# Fitting a nanobody to the strand surface of prohead protease

The site considered here on prohead protease posed a problem of mixed chemistry. Its strands and neighboring loops displayed nonpolar side chains among acidic and basic ones. Covering nonpolar surface generally favors association, but taking water away from a charged group is costly unless the binder supplies a polar partner.

Target sequence: MDKKKYLLKVLNSKEIIDMLPDKRVYFLHAVNPDKKLYLEYEIVNEYGVEYSEGNEDYTTYIVQLDIFSTGDYTELENTVKRIMIHNGFNRDMAADLYEKETGLYHCAMRFNISLPMD

Starting nanobody sequence: EVQLVESGGRLVRTGGSLRLSCAASGSTSLIFEMGWFRQAPGKEREVVALIRVFSGATWHADFVKGRFTISRDNAKNTVYLQMNSLKPEDTAVYYCAAASWGRSELYWGQGTQVTVSS

Co-folded model of the target and the binder:
């Protein structure tokens, strides 16, 4: 299964996109986003799991999502977390930072998912 | 806790090159992004370049694209900023920064002075 295509299908859900001023998600790093609220994604790593007869049956993908906002990002954070979990992602880690130098709140979230090989 | 120690700042002529280093020590396993910021006299501190620790994905501000390159040596836990084609407007104190899971603010080094003469 194409991991980037699946991730983008999940992130392009109407509930997420409707909250974003730019009506899109950004591959890391966003170019000229609306700083009011935007979401970046990346696939950090991948590795094979669950082999049969020496062939890889599933691959685990590590995904990081980053929300940036000049204000309150809590609704988007909760919506993204819920939608990711409902679509088979497991949440690993989170951080909530304020980056004074850019005037942005930064919510970093890490997820993993195991997807079958095509 | 994380300690960041910058080095390499000095006086260079216009058109010259310089490499800055930032060594991270302490509880570094949770760092997910490192970067360089700068602050010129009378100006706000601004982001110069970022690097994701695990994926190696980089970002560079438009005002340094094509001239500065961020990189990382995982074995030494050290981040570099290669600065080429230096201009007088690059004169600033350069700060290393790190974002870590479980912390609400960036870690900062003490800074290293770069001065570019005409």
């Amino acid at each position: 299964m194409d991991k980037k295509k699946y991730l983008l299908k999940v992130l392009n859900s109407k509930e997420i996109i409707d909250m974003l001023p730019d009506k899109r998600v950004y591959f890391l790093h966003a170019v000229n986003p609306d700083k009011k609220l935007y979401l970046e994604y990346e696939i950090v790593n991948e590795y094979g799991v669950e082999y049969s007869e020496g062939n890889e049956d599933y691959t685990t993908y590590i995904v990081q999502l980053d929300i940036f906002s000049t204000g309150d990002y809590t609704e988007l954070e909760n919506t993204v977390k819920r939608i990711m979990i409902h679509n088979g992602f497991n949440r690993d880690m989170a951080a909530d930072l304020y980056e004074k130098e850019t005037g942005l709140y930064h919510c970093a979230m890490r997820f993993n998912i195991s997807l079958p090989m095509d | 806790e994380v300690q960041l120690v910058e080095s390499g700042g000095r006086l260079v002529r216009t058109g010259g090159s310089l490499r800055l280093s930032c060594a991270a020590s302490g509880s570094t396993s949770l760092i997910f992004e490192m970067g360089w910021f700068r602050q010129a006299p009378g100006k706000e501190r601004e982001v110069v370049a970022l690097i994701r620790v695990f994926s190696g994905a980089t970002w560079h501000a438009d005002f340094v694209k094509g001239r500065f390159t961020i990189s990382r040596d995982n074995a030494k836990n050290t981040v570099y900023l290669q600065m080429n084609s230096l201009k007088p407007e690059d004169t600033a104190v350069y700060y290393c920064a790190a974002a870590s899971w479980g912390r609400s603010e960036l870690y900062w080094g003490q800074g290293t002075q770069v001065t570019v003469s005409s």

All structures and outcomes described here were computed predictions, untested by experiment. Residues are numbered sequentially along each chain, not by an antibody convention. Every substitution was made in the nanobody, and each mutant was compared with the parent sequence, meaning the best design up to that point.

## F54M, S55Q and W59H

In the binder's CDR2 loop, F54 lay against target V44 and R110, S55 hydrogen-bonded to target E42, and W59 rested on target H29. The mutant was disfavored by the calculation. It had no reliable placement on the target, so the loss of the aromatic rings could not be separated from the lengthening of the hydrogen-bonding side chain.

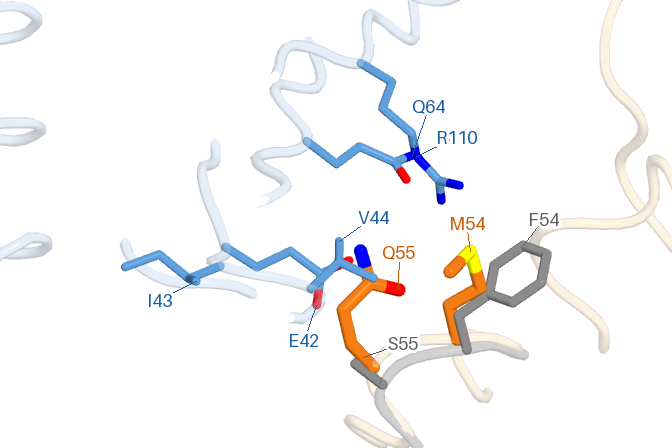
S55Q and F54M overlaid on the parent's pose near target E42, V44 and R110, with old side chains gray, new ones orange and target residues blue. These views use one predicted model apiece and draw its polar contacts as dashes; some don't hold up in repeat predictions, and the text doesn't count them.

## E33I and F54I

Isoleucine replaced both E33 in CDR1, which grazed target H29, and F54, which met target V44 and R110. This pair came out behind in the prediction, with no dependable binding geometry. A β-branched side chain may have fitted poorly in place of the flat ring, although removing the charge could also have mattered.

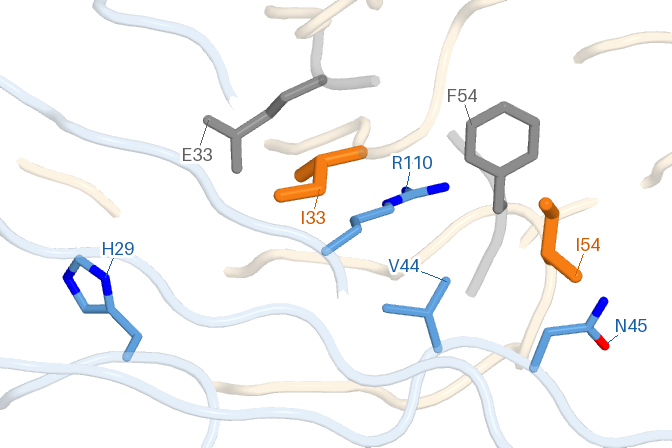
F54I and E33I with target H29, V44 and R110.

## F54S, T58A and W101M

These substitutions shortened F54, beside target V44 and R110, and T58, at the fringe of target H29. They also replaced W101 in CDR3, which spread across target Q64, M93, A94, A95, A108, M109 and R110. The calculation favored the mutant, and it became the parent sequence.

M101 covered the same patch except for target A95 and M109, while S54 kept contact with target V44. Binder L30 gained contact with target M93. A backbone hydrogen bond formed between binder G102 and target A94, and one between binder S104 and target Y98 disappeared. Flexible methionine may have let CDR3 settle differently, but its contribution was not isolated.

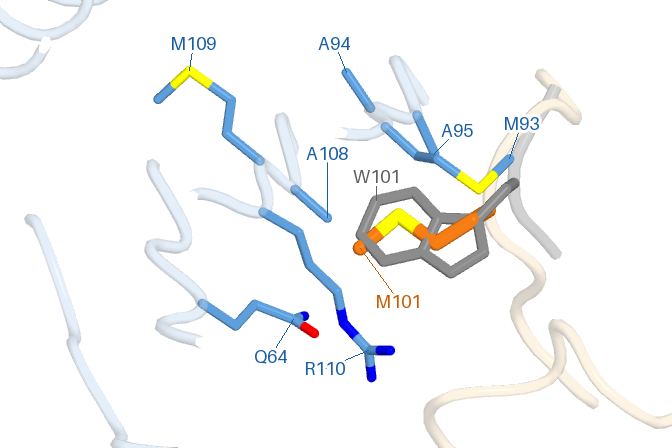
W101M among target Q64, M93, A94, A108 and R110.

## L30V, F32W and E105S

In CDR1, L30 touched target M93, and F32 sat against target Q64, H106 and A108. In CDR3, E105 only brushed target L97. Changing all three was predicted to be severely damaging, and no credible complex emerged. Valine may have been too short or tryptophan too bulky for the existing fit.

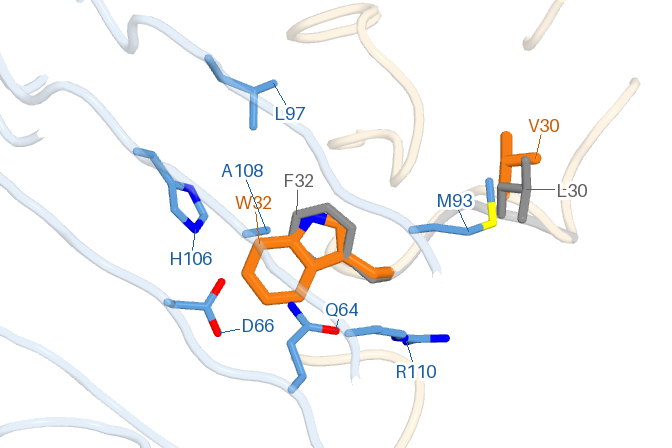
F32W and L30V overlaid on the parent's pose beside target Q64, M93, H106 and A108.

## S29F and L106Y

Aromatic rings replaced binder S29, which had no persistent target contact, and L106, which lightly met target L97 and E99. The mutant fell far behind in the prediction and could not be placed reliably. The sparse original contacts did not explain so large an effect.

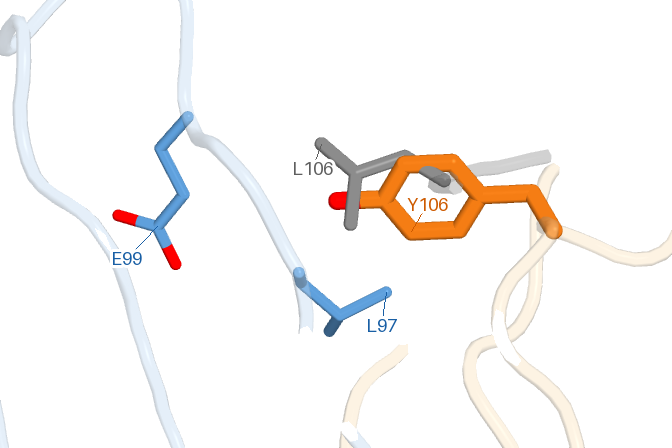
L106Y beside target L97 and E99.

## L30I, F32V and R52Q

Binder R52 leaned on target L28 and formed salt bridges with target E42 and D66. It was changed along with L30, next to target M93, and F32, next to target Q64, H106 and A108. The mutant was predicted to bind much more weakly, and its orientation was uncertain. Glutamine can donate hydrogen bonds but cannot balance acidic charges, a plausible cost alongside the reshaped CDR1 side chains.

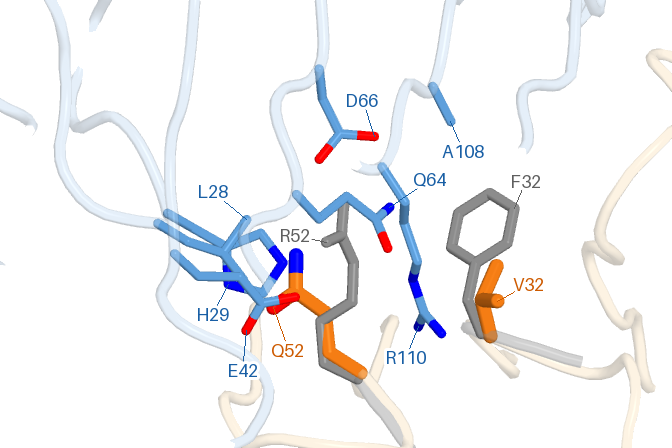
R52Q and F32V overlaid on the parent's pose near target E42, Q64, D66 and A108.

## S54K and A57N

Within CDR2, S54 contacted target V44, and A57 skimmed target L28 and H29. The calculation strongly disfavored their replacement and gave no trustworthy arrangement. Larger polar groups may have been hard to accommodate beside the target's nonpolar valine and leucine.

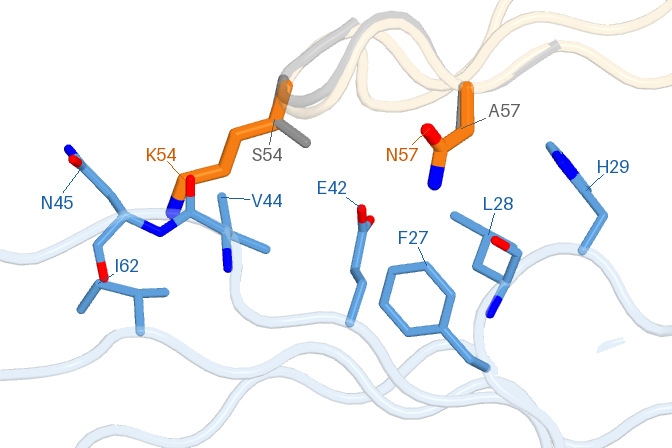
S54K and A57N overlaid on the parent's pose near target L28, H29 and V44.

## S54F and M101F

Phenylalanine replaced both S54, beside target V44, and M101, which lay on target Q64, M93, A94, A108 and R110. The mutant came out far ahead in the prediction, and both substitutions were carried forward.

The restored F54 contacted target V44, and F101 covered target M93, A94, A95, A108 and R110. The backbone bond from binder S104 to target Y98 returned, replacing that from binder G102 to target A94. The rings probably buried nonpolar surface effectively. This parent sequence differed from the start only by T58A and W101F, so serine at position 54 had not been needed for an overall gain.

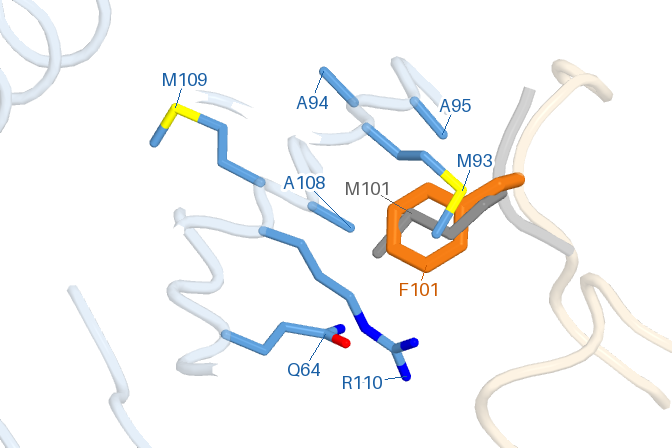
M101F among target M93, A94, A95, A108 and R110.

## L30R, F101W and E105G

Binder L30 and F101 both touched target M93, with F101 extending over target A94, A95, A108 and R110. Binder E105 made glancing contact with target L97 and Y98. The substitutions were predicted to destabilize the complex greatly, leaving no well-defined interface. Possible causes included a charge beside the target methionine, a larger ring and a loop loosened by glycine.

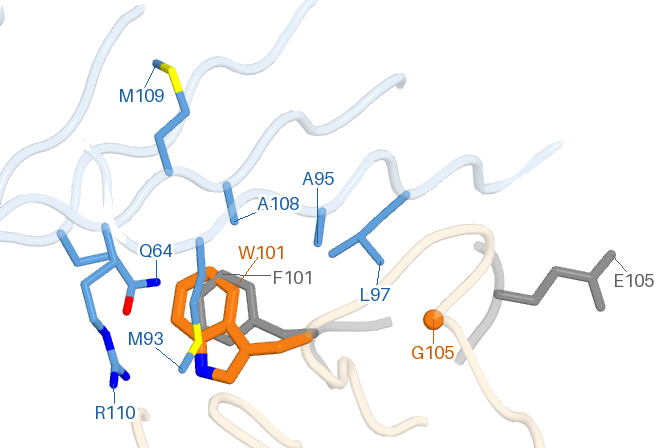
F101W and E105G with target M93, A95, L97 and R110.

## F32K and S104R

Basic residues replaced F32, which adjoined target Q64, H106 and A108, and S104, whose backbone bonded to target Y98. This mutant was heavily disfavored by the calculation, and its contacts could not be assigned. The site's acidic residues apparently did not make added positive charge useful everywhere, particularly at the expense of a contacting ring.

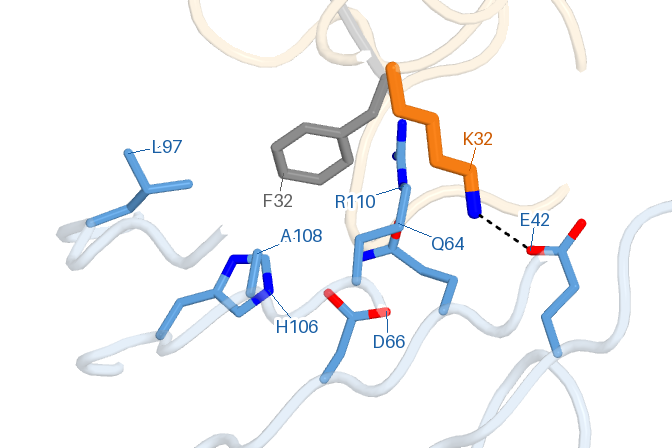
F32K near target Q64, D66, H106 and A108.

## F101L and L106K

In CDR3, F101 occupied the target patch of M93, A94, A95, A108 and R110, while L106 rested against target E99. The mutant was predicted to bind more tightly and became the parent sequence.

K106 formed a salt bridge with target E99, and L101 retained target M93, A94 and R110. The backbone bond switched again, from binder S104 with target Y98 to binder G102 with target A94. Binder A57 gained contact with target L28, while framework R45 approached the like charge of target K100. Giving the glutamate a cationic partner was a plausible benefit, although leucine could also have contributed.

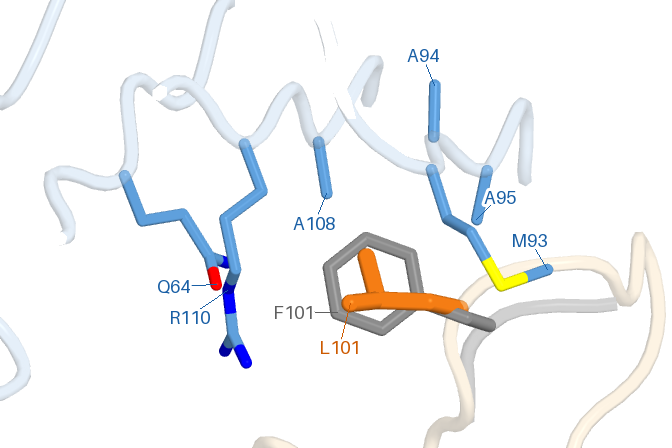
F101L beside target M93, A94 and R110.

## L101W and E105G

Binder L101 touched target M93, A94 and R110, whereas E105 had no lasting target contact. Their replacement put the mutant far behind in the prediction.

W101 additionally reached target Q64, A108 and M109, and G105 grazed target L97. However, binder L30, F32 and F37 lost their respective contacts with target M93, Q64 and E101. The indole may have gained local contact by displacing other parts of the nanobody, or glycine may have altered the loop.

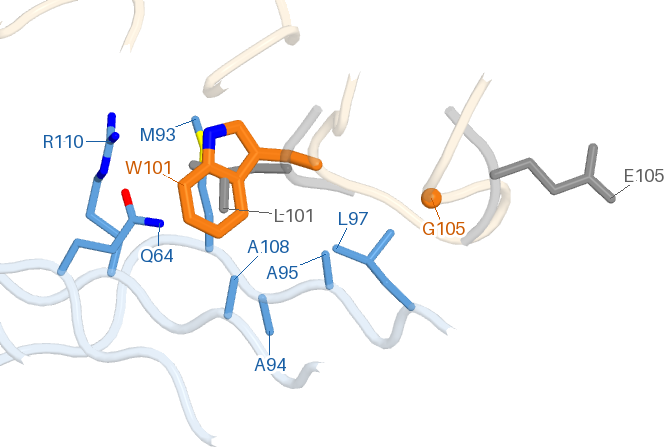
L101W and E105G with target Q64, M93, L97 and R110.

## E33R, S55T and L101P

Binder E33 lay at the edge of target H29, S55 hydrogen-bonded to target E42, and L101 met target M93, A94 and R110. The combination was predicted to be highly damaging and yielded no convincing complex. Proline may have distorted the backbone beside binder G102, with charge reversal and added branching as other possible costs.

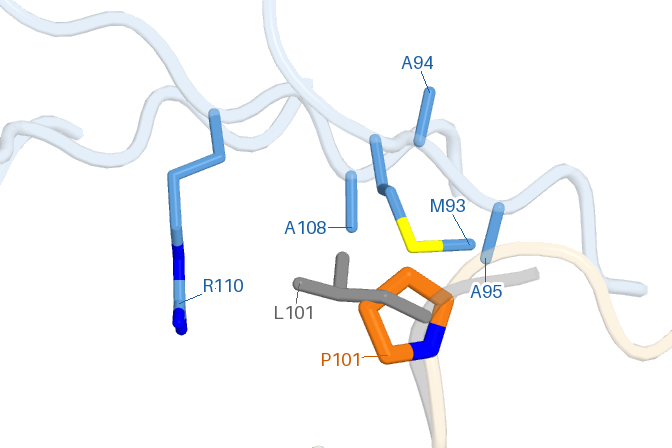
L101P overlaid on the parent's pose near target M93, A94 and R110.

## F32Y, R52S and S104I

Binder F32 contacted target Q64, H106 and A108, R52 bridged target E42 and D66, and S104 brushed target D96 and L97. Much weaker binding was predicted, with no secure placement. Serine lacks arginine's reach and charge, so the lost salt bridges were a likely factor. The effect of tyrosine's added hydroxyl remained unresolved.

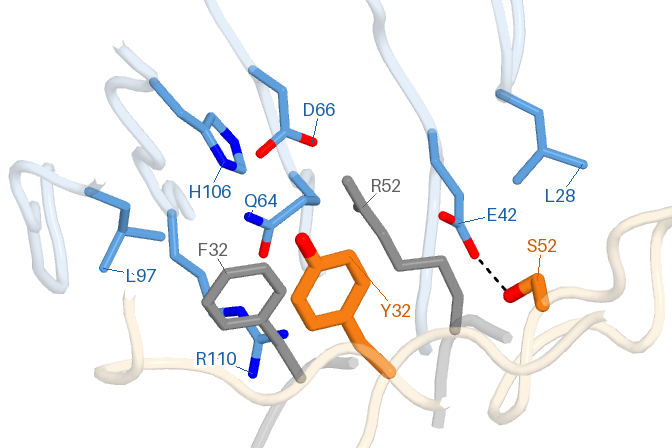
R52S and F32Y with target E42, Q64, D66 and H106.

## R52A, W59N and L101F

This mutant altered R52, the partner of target E42 and D66, together with W59 on target H29 and L101 on target M93, A94 and R110. The calculation strongly disfavored it and left its position uncertain. Because F101 had been accommodated in an earlier parent sequence, the CDR2 substitutions were the likelier cause.

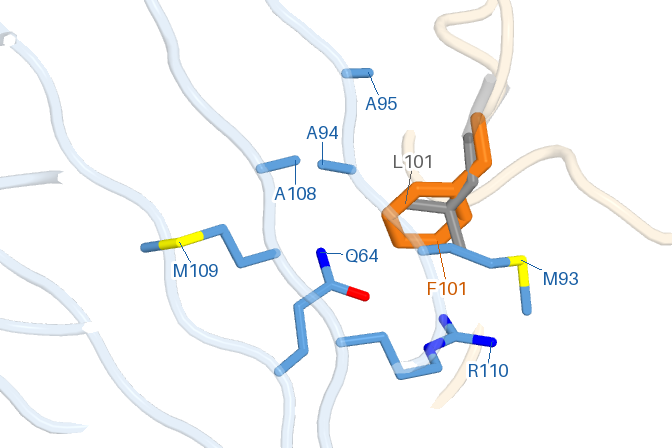
L101F among target M93, A94, A95 and R110.

## F32H, F54Y and S100F

More polar rings replaced F32, against target Q64, H106 and A108, and F54, against target V44. Phenylalanine replaced S100, which scarcely reached target A95. A large destabilization of the complex was predicted, without a reliable structure. Burying polar ring atoms or crowding CDR3 could have been responsible.

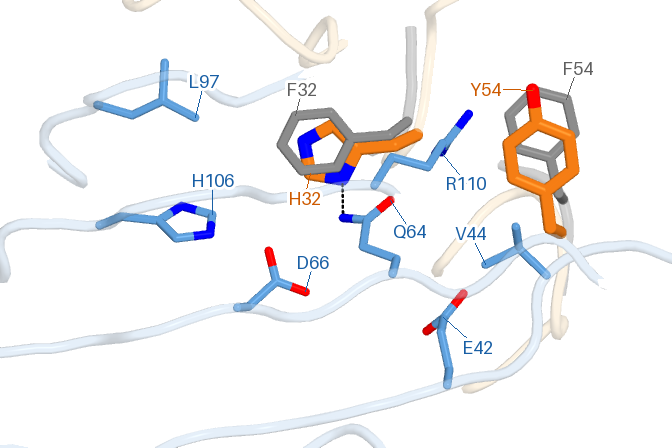
F32H and F54Y near target V44, Q64 and H106.

## S104G and K106Q

Binder S104 lightly contacted target D96 and L97, and K106 formed the salt bridge with target E99. The mutant came out far behind in the prediction.

Q106 lay against target L97 instead, and G104 skimmed target A95, D96 and L97. Binder F32 gained contact with target L97, as did F54 with target R110. These additions apparently failed to offset the lost charge pair, the flexibility of glycine, or both.

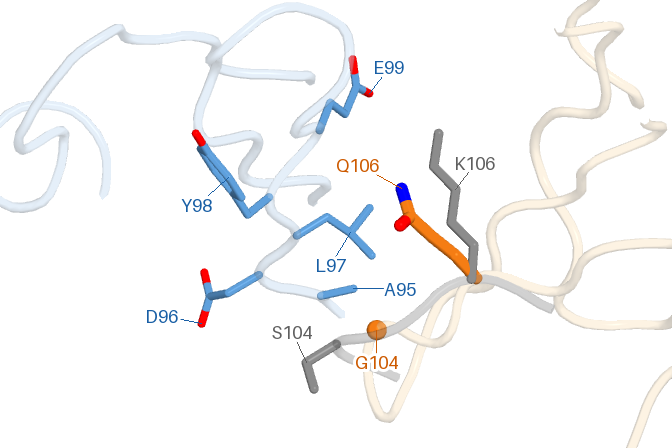
K106Q and S104G beside target D96, L97 and E99.

## F32E, R52L and S104G

The substitutions removed the F32 ring from target Q64, H106 and A108, the R52 charge from target E42 and D66, and the S104 side chain near target D96 and L97. They were predicted to be very damaging, and no dependable interface remained. Adding an acid while removing a base probably opposed the target's acidic cluster.

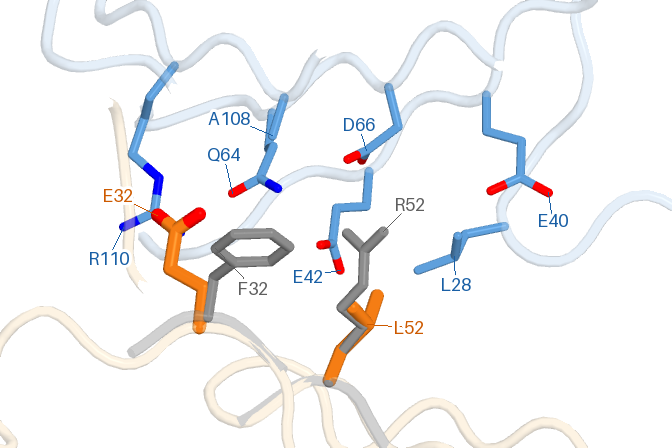
R52L and F32E overlaid on the parent's pose near target E40, E42, Q64 and D66.

## What the predictions favored at this site

The best design was the mutant made by F101L and L106K. It differed from the start by T58A, W101L and L106K, and came out far ahead of it in the prediction, with a confidently modelled interface.

Final nanobody sequence: EVQLVESGGRLVRTGGSLRLSCAASGSTSLIFEMGWFRQAPGKEREVVALIRVFSGAAWHADFVKGRFTISRDNAKNTVYLQMNSLKPEDTAVYYCAAASLGRSEKYWGQGTQVTVSS

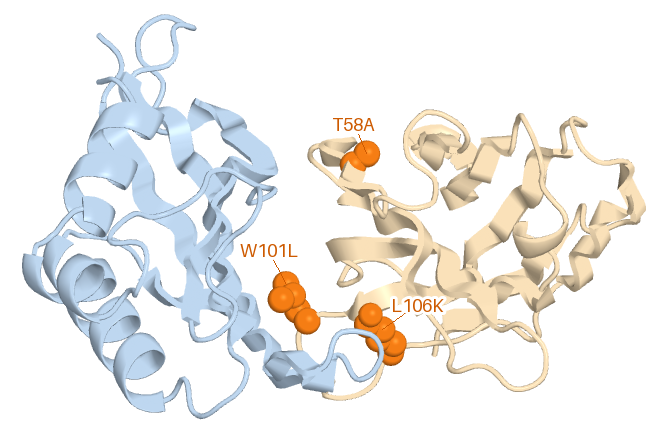
The whole final complex, with the target pale blue, the binder pale orange and side chains that differ from the start as orange spheres.

The predictions favored positive charges placed against specific acids: binder R52 with target E42 and D66, K106 with target E99, and framework R45 with target E101. Hydrogen bonds joined binder S55 to target E42 and the backbone of binder G102 to that of target A94.

Around these polar links, the favored binder used nonpolar and aromatic side chains. L30 met target M93, F32 met target Q64, H106 and A108, F37 met target E101, F54 met target V44, and W59 met target H29, while the small A57 fitted against target L28. Binder position 101 suited a hydrophobic residue smaller than tryptophan, with methionine, phenylalanine and leucine each appearing in a favored mutant.

The calculations argued against removing R52, replacing F32, returning to tryptophan at position 101, or adding glycine or proline to CDR3. Because substitutions were always made in groups, these cautions applied most firmly to the combinations tried. Overall, the predictions favored matched charges and moderate hydrophobic bulk that left neighboring contacts intact.